Nanobody substitutions against a DUF1508 domain-containing protein

Target, from an Oscillospiraceae bacterium (possibly one domain of the protein): MGQFIITRTEKGTQFTLRSDKAQKIAVSKSYAHLDACKKSICSLVYYAPIVPVVDATAGQRGANPKLEIWGGKDGYCYTMKAPNGKGVIEGGPFDSKKACLRAIAMLRTAVRGATVVMAQPGQVKPLRLGKLVQDQSGPPA

Starting nanobody, 115 residues: QVQLQESGGGLVQAGGSLRLSCAVSGITSSKYIVYWYRQAPGKQRELVAIIGSGGSTSYADSAKGRFTISRDNTKNTVYLQMDNLKPEDTAVYYCNAHDGFDEYWGQGTQVTVSS

All structures and outcomes here were computed, with binding judged from predicted complexes and never measured. Numbering runs sequentially along each chain and follows no antibody scheme.

The site lay on target strands carrying Glu68, Trp70, Thr79 and Lys81, and took in the Gly71 to Asp74 loop and a patch formed by residues 27 to 29 and 87 to 90. In the starting model, the nanobody's CDR1 met Trp70 and Gly71, CDR2 reached Asp74, and CDR3 ran from Trp70 to the patch. Each mutant was built on the best design so far, called the reference, and compared with it. All substitutions were in the nanobody.

The first mutant was Phe101Leu/Asp102Asn, in CDR3. Phe101 lay against target Val27, Ser28, Lys29 and Gly87 to Glu90, with a backbone hydrogen bond to Gly87, while Asp102 only grazed Lys86 and Gly87. The pair was predicted to destabilize the complex severely, and no reliable binding mode emerged. Leucine may have covered the patch less well than a flat ring, but the loss of negative charge near Lys86 could also have contributed.

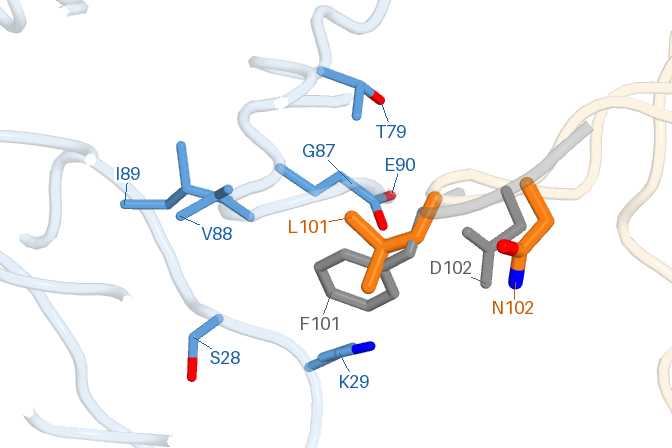
Phe101Leu/Asp102Asn near target Ser28, Lys29, Thr79 and Gly87 to Glu90, with old side chains gray, new ones orange and target residues blue. These views use one predicted model apiece and draw its polar contacts as dashes; the text goes by what most predictions agree on, which may be fewer bonds.

Ser56Gly removed a CDR2 side chain that hydrogen-bonded to target Asp74. This mutant underperformed in silico and could not be placed on the target with confidence. The hydroxyl's bond to the carboxylate probably helped hold CDR2 in this design.

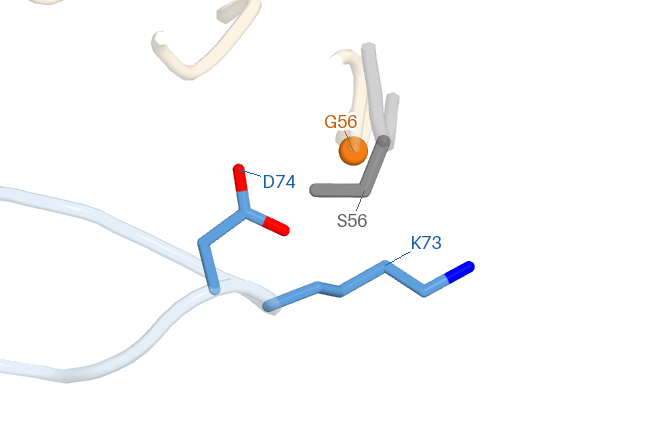
Ser56Gly beside target Lys73 and Asp74.

Ser56Phe put an aromatic ring in place of the same partner of Asp74. The predicted destabilization was large, again without a dependable pose. Phenylalanine has no hydroxyl to offer the aspartate, and its bulk may have crowded the charged loop.

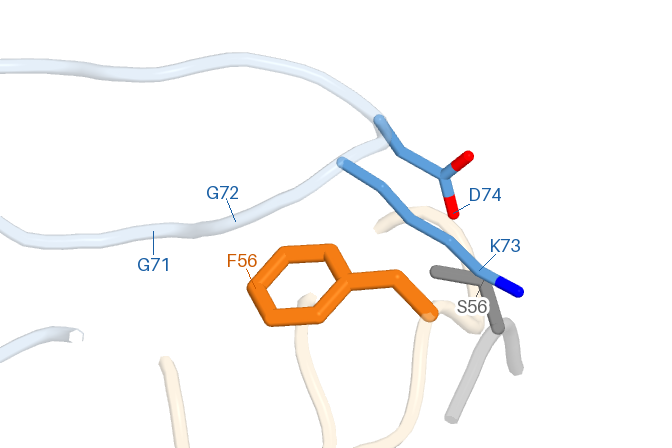
Ser56Phe with target Gly71, Gly72, Lys73 and Asp74.

Thr57His changed the next CDR2 residue, which only brushed target Lys73. The mutant performed on a par with the reference in silico and was not kept. Histidine made equally marginal contact, suggesting that this side chain contributed little.

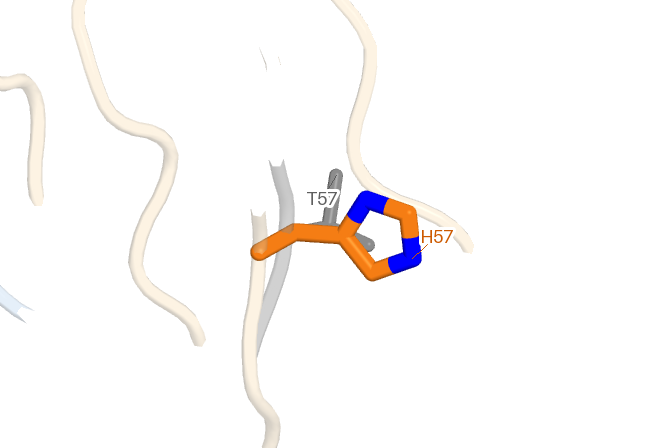
Thr57His, with no target residue close enough to be drawn.

Ile33Tyr/Gly52Pro/Ser58Glu spanned two loops. Ile33 in CDR1 rested against target Trp70 and Gly71, while in CDR2 Gly52 skimmed Asp74 and Ser58 had no consistent partner. The mutant outperformed the starting design by a wide margin in silico and became the reference. Tyr33 kept the contacts of isoleucine, and Pro52 stayed peripheral. Glu58 now lay along Gly72 and Lys73 and hydrogen-bonded to the Lys73 backbone. Elsewhere, framework Tyr37 gained a hydrogen bond to the backbone of target Ala56, and Ser56 lost its side-chain bond to Asp74, holding it through the backbone instead. A broader ring against Trp70, a stiffer CDR2 and an acid beside a lysine were all plausible benefits, but none was tested alone.

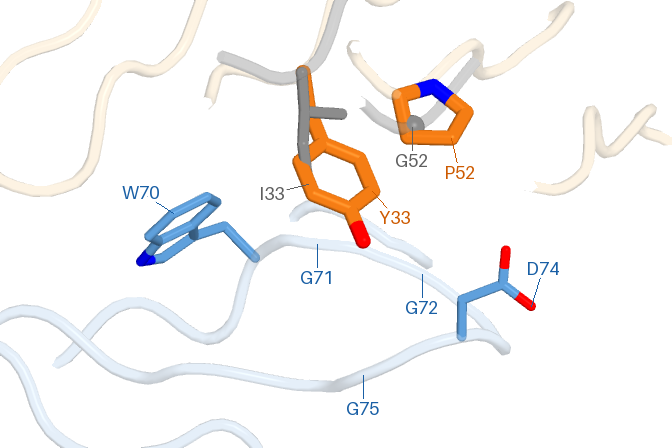
Ile33Tyr and Gly52Pro with target Trp70, Gly71, Gly72, Asp74 and Gly75.

Tyr33Phe/Tyr35Phe/Phe101Met altered three aromatic residues. Tyr33 contacted target Trp70 and Gly71, Tyr35 in CDR1 hydrogen-bonded to the Gly71 backbone, and Phe101 covered Ser28, Lys29 and Gly87 to Glu90. The combination underperformed badly in silico, leaving the binding mode uncertain. Phenylalanine at 35 could not have made the hydroxyl's bond, and flexible methionine may have been a poor stand-in for the ring at 101, though the effects could not be separated.

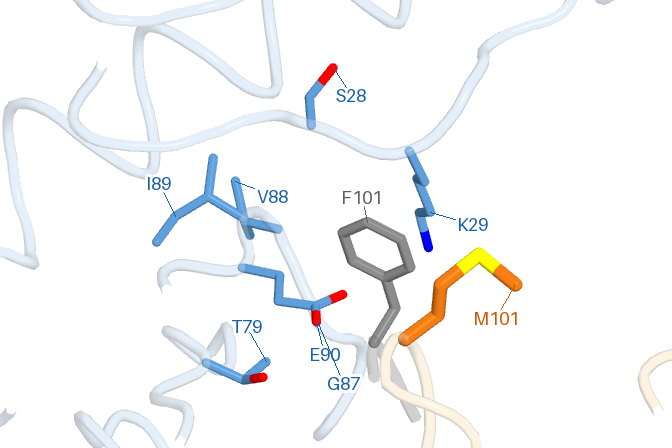
Phe101Met, overlaid on the reference pose, with target Ser28, Lys29, Thr79 and Gly87 to Glu90.

Tyr35Ile changed only the tyrosine bonded to the backbone of target Gly71. It was predicted to destabilize the complex greatly, and no trustworthy pose was found. A short, branched hydrocarbon has neither the reach nor the polar tip for that bond, which probably helped anchor CDR1.

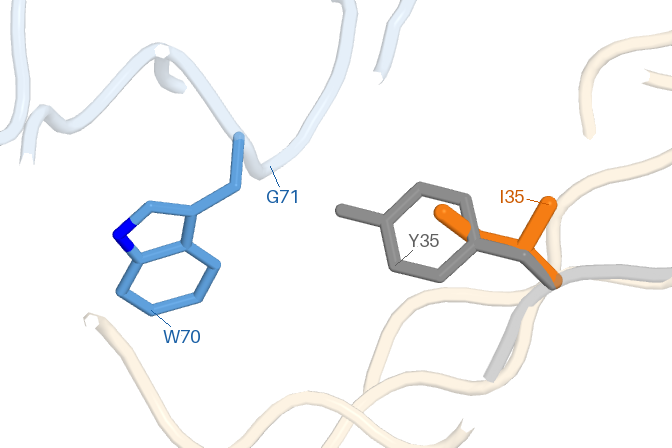
Tyr35Ile, superimposed on the reference pose, near target Trp70 and Gly71.

Next came Ile50Val/Ser56Arg/Asp102Pro. Ile50 in CDR2 made light contact with target Thr57 and Gly71, Ser56 bonded to Asp74 through its backbone, and Asp102 sat at the fringe of Lys81 and Gly85 to Gly87. In silico the mutant underperformed heavily, with no convincing placement. The light original contacts did not explain so large a drop. Proline might have distorted the backbone beside Phe101, or arginine might have fitted poorly near Lys73.

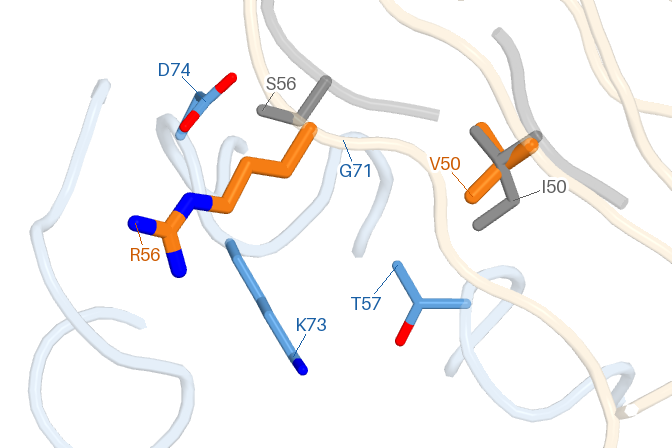
Ser56Arg and Ile50Val with target Thr57, Gly71, Lys73 and Asp74.

Tyr33Phe/His98Ile changed two residues that lay against target Trp70. Tyr33 also touched Gly71, and His98 in CDR3 hydrogen-bonded to Glu68 and Lys81 in this reference. Strong destabilization of the complex was predicted. Phe33 retained both contacts and Ile98 still met Trp70, but the bonds to Glu68 and Lys81 were gone. Placing a nonpolar group beside those charges was the likelier cause, although a role for the Tyr33 hydroxyl could not be excluded.

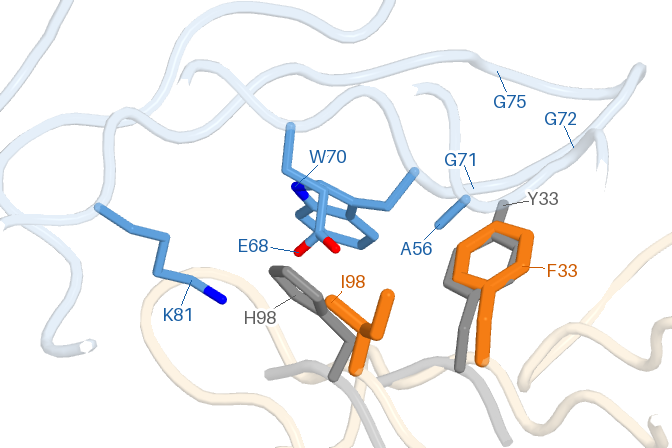
Tyr33Phe/His98Ile with target residues including Glu68, Trp70, Gly71 and Lys81.

Tyr35Ile/Ser56Thr replaced the residues bonded to the target's Gly71 backbone and Asp74, respectively. The mutant underperformed by a large margin in silico, and its pose was unresolved. Tyr35Ile had done the same alone, so little could be learned about threonine at 56.

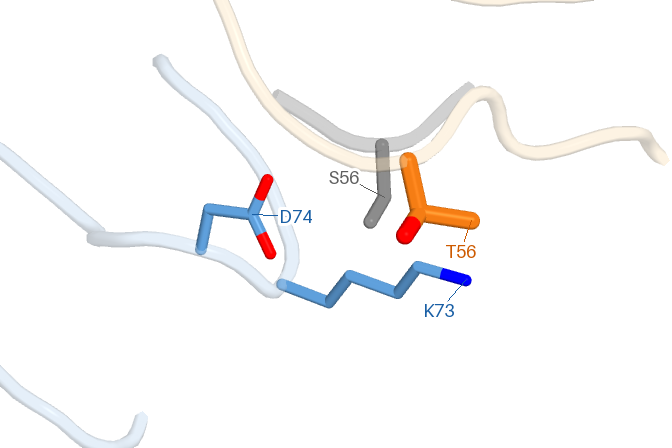
Ser56Thr, laid over the reference pose, beside target Lys73 and Asp74.

Glu58Asp/Phe101Ile shortened the acid that contacted target Gly72 and Lys73 and exchanged the ring covering Ser28, Lys29 and Gly87 to Glu90. The complex was predicted to be much less stable. Asp58 still touched Lys73 but lost Gly72 and the hydrogen bond to the Lys73 backbone. Ile101 kept Lys29 and Gly87, including the backbone bond, but no longer reached Ser28, Val88, Ile89 or Glu90. The shrunken footprint suggested that the backbone bond could not make up for the ring, though position 58 had changed too.

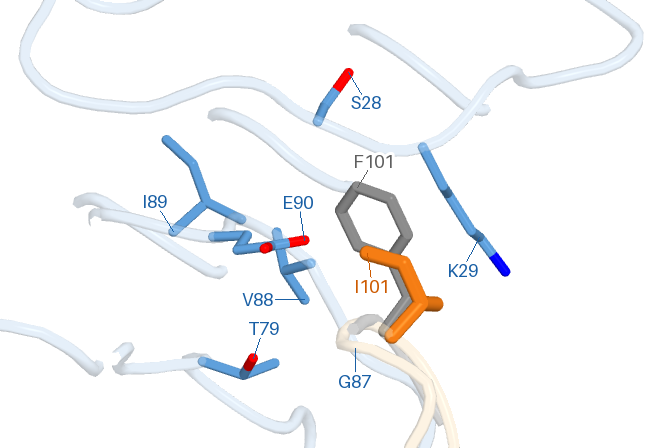
Phe101Ile with target Ser28, Lys29, Thr79 and Gly87 to Glu90.

His98Arg replaced the histidine that touched target Trp70 and hydrogen-bonded to Glu68 and Lys81. It was predicted to stabilize the complex and was carried forward. Arg98 stayed against Trp70 and formed a salt bridge with Glu68, while bringing its positive charge close to Lys81. The ion pair apparently outweighed that repulsion. Unlike isoleucine, arginine offered both a surface for the indole ring and a partner for the carboxylate.

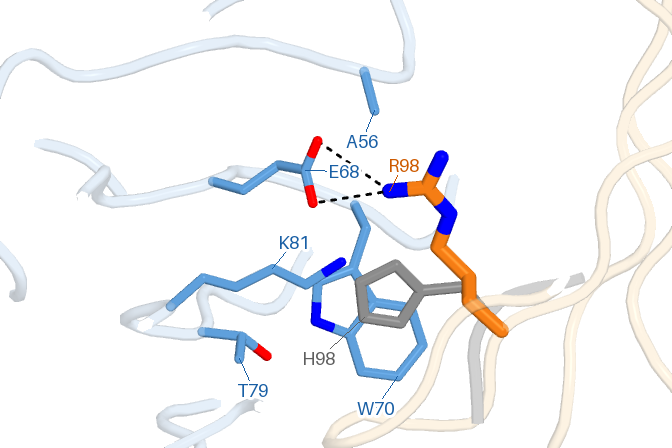
His98Arg with target Ala56, Glu68, Trp70, Thr79 and Lys81.

Glu58Asp/Asp99Asn paired the shortening of the acid beside target Gly72 and Lys73 with a change at a CDR3 residue that just grazed Trp70. This mutant outperformed the reference in silico and replaced it. Asp58 contacted only Lys73, without the backbone hydrogen bond, and Asn99 remained marginal, so the contacts did not account for the gain. Removing a negative charge in the neighborhood of Glu68 may have helped, but neither substitution was isolated. Since Asp58 was acceptable here, Phe101Ile became the likelier cause of the earlier drop.

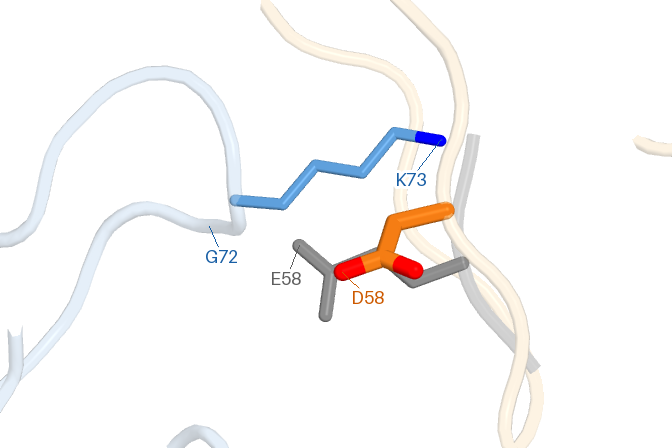
Glu58Asp beside target Gly72 and Lys73.

Tyr35Trp put a larger ring at the position bonded to the backbone of target Gly71. The mutant underperformed sharply in silico. Trp35 contacted Thr57, Trp70 and Gly71 but made no hydrogen bond, and framework Tyr37 lost its contact with target Gly59. Together with the isoleucine result, this suggested that the position needed a precisely placed hydroxyl, which added surface could not replace.

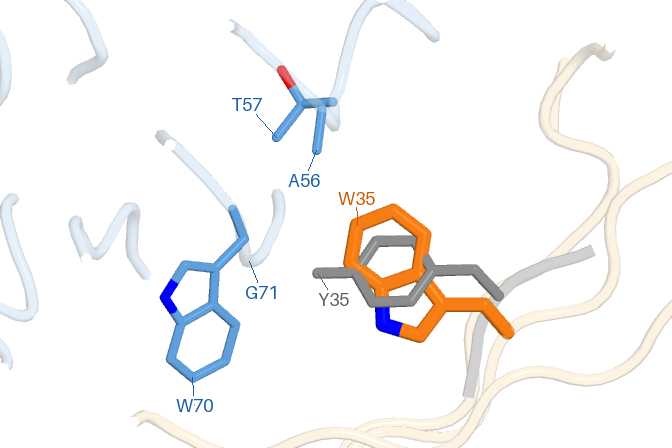
Tyr35Trp with target Ala56, Thr57, Trp70 and Gly71.

Ser56Gly was then made in the current reference, where serine bonded to target Asp74 through its backbone. Predicted stability was essentially unchanged, and serine was retained. Gly56 preserved the bond. This probably explained the contrast with the starting design, where the bond had depended on the side chain that glycine lacks.

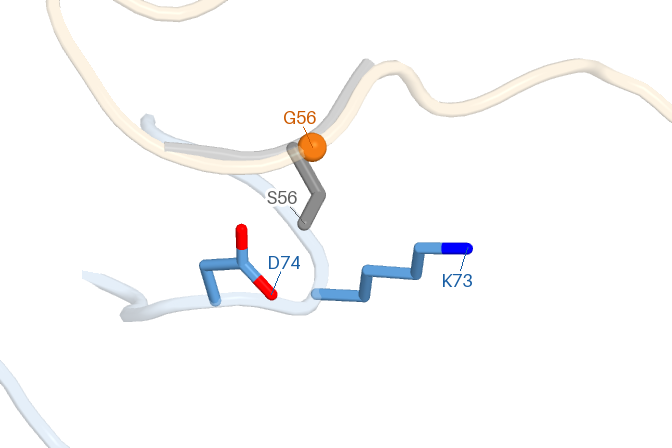
Ser56Gly next to target Lys73 and Asp74.

Tyr35Glu/Ser56Ala/Asp58Gly changed the residues that engaged the target's Gly71 backbone, Asp74 and Lys73, respectively. A large destabilization was predicted, and the model settled on no credible pose. A glutamate carboxylate cannot donate a hydrogen bond as tyrosine does, and glycine removed the acid beside Lys73. Alanine seemed the least likely cause, given the tolerance for glycine at 56, but the three were not separated.

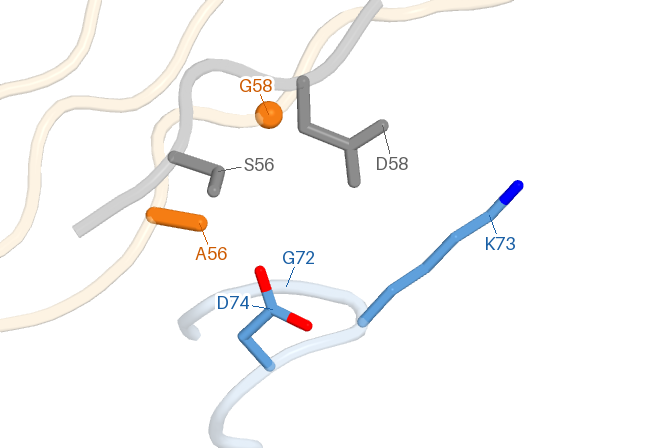
Ser56Ala and Asp58Gly with target Gly72, Lys73 and Asp74.

The best design overall carried Ile33Tyr/Gly52Pro/Ser58Asp/His98Arg/Asp99Asn. It far outperformed the starting nanobody in silico, and its interface was predicted with confidence.

Final sequence: QVQLQESGGGLVQAGGSLRLSCAVSGITSSKYYVYWYRQAPGKQRELVAIIPSGGSTDYADSAKGRFTISRDNTKNTVYLQMDNLKPEDTAVYYCNARNGFDEYWGQGTQVTVSS

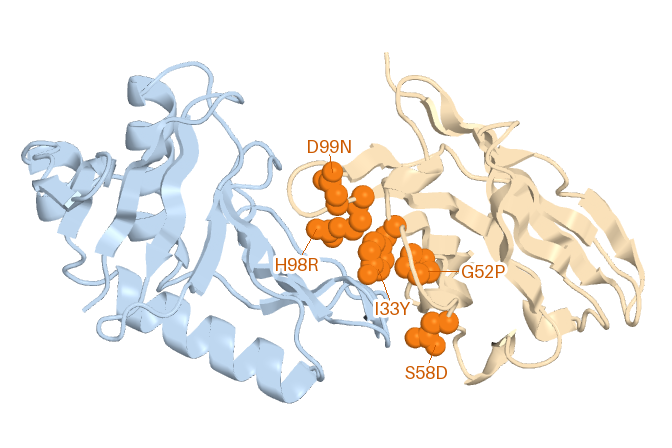
The final complex, with the target pale blue, the nanobody pale orange and side chains that differ from the start shown as orange spheres.

Against this target, the predictions favored a binder with Tyr35 bonded to the Gly71 backbone and with arginine at 98, resting on Trp70 and paired with Glu68. They also favored Phe101 across the patch of Ser28, Lys29 and Gly87 to Glu90, although it was only ever replaced alongside other changes. Tyr33 against Trp70, Pro52 and an acid at 58 beside Lys73 were favored as a group, and Asn99 only in company with Asp58. In the final model, nanobody Asp102 and Glu103 formed salt bridges with target Lys86 and Lys81, while Tyr37 and the Gly100 backbone hydrogen-bonded to the Ala56 backbone and Thr79, respectively.

Position 56 was best kept small, with glycine tolerated once the backbone held Asp74, and position 57 accepted histidine without benefit. The predictions argued against any of the tested replacements for Tyr35 and against bulk at 56. Less directly, they disfavored a nonpolar residue at 98, an aliphatic side chain at 101 and proline at 102.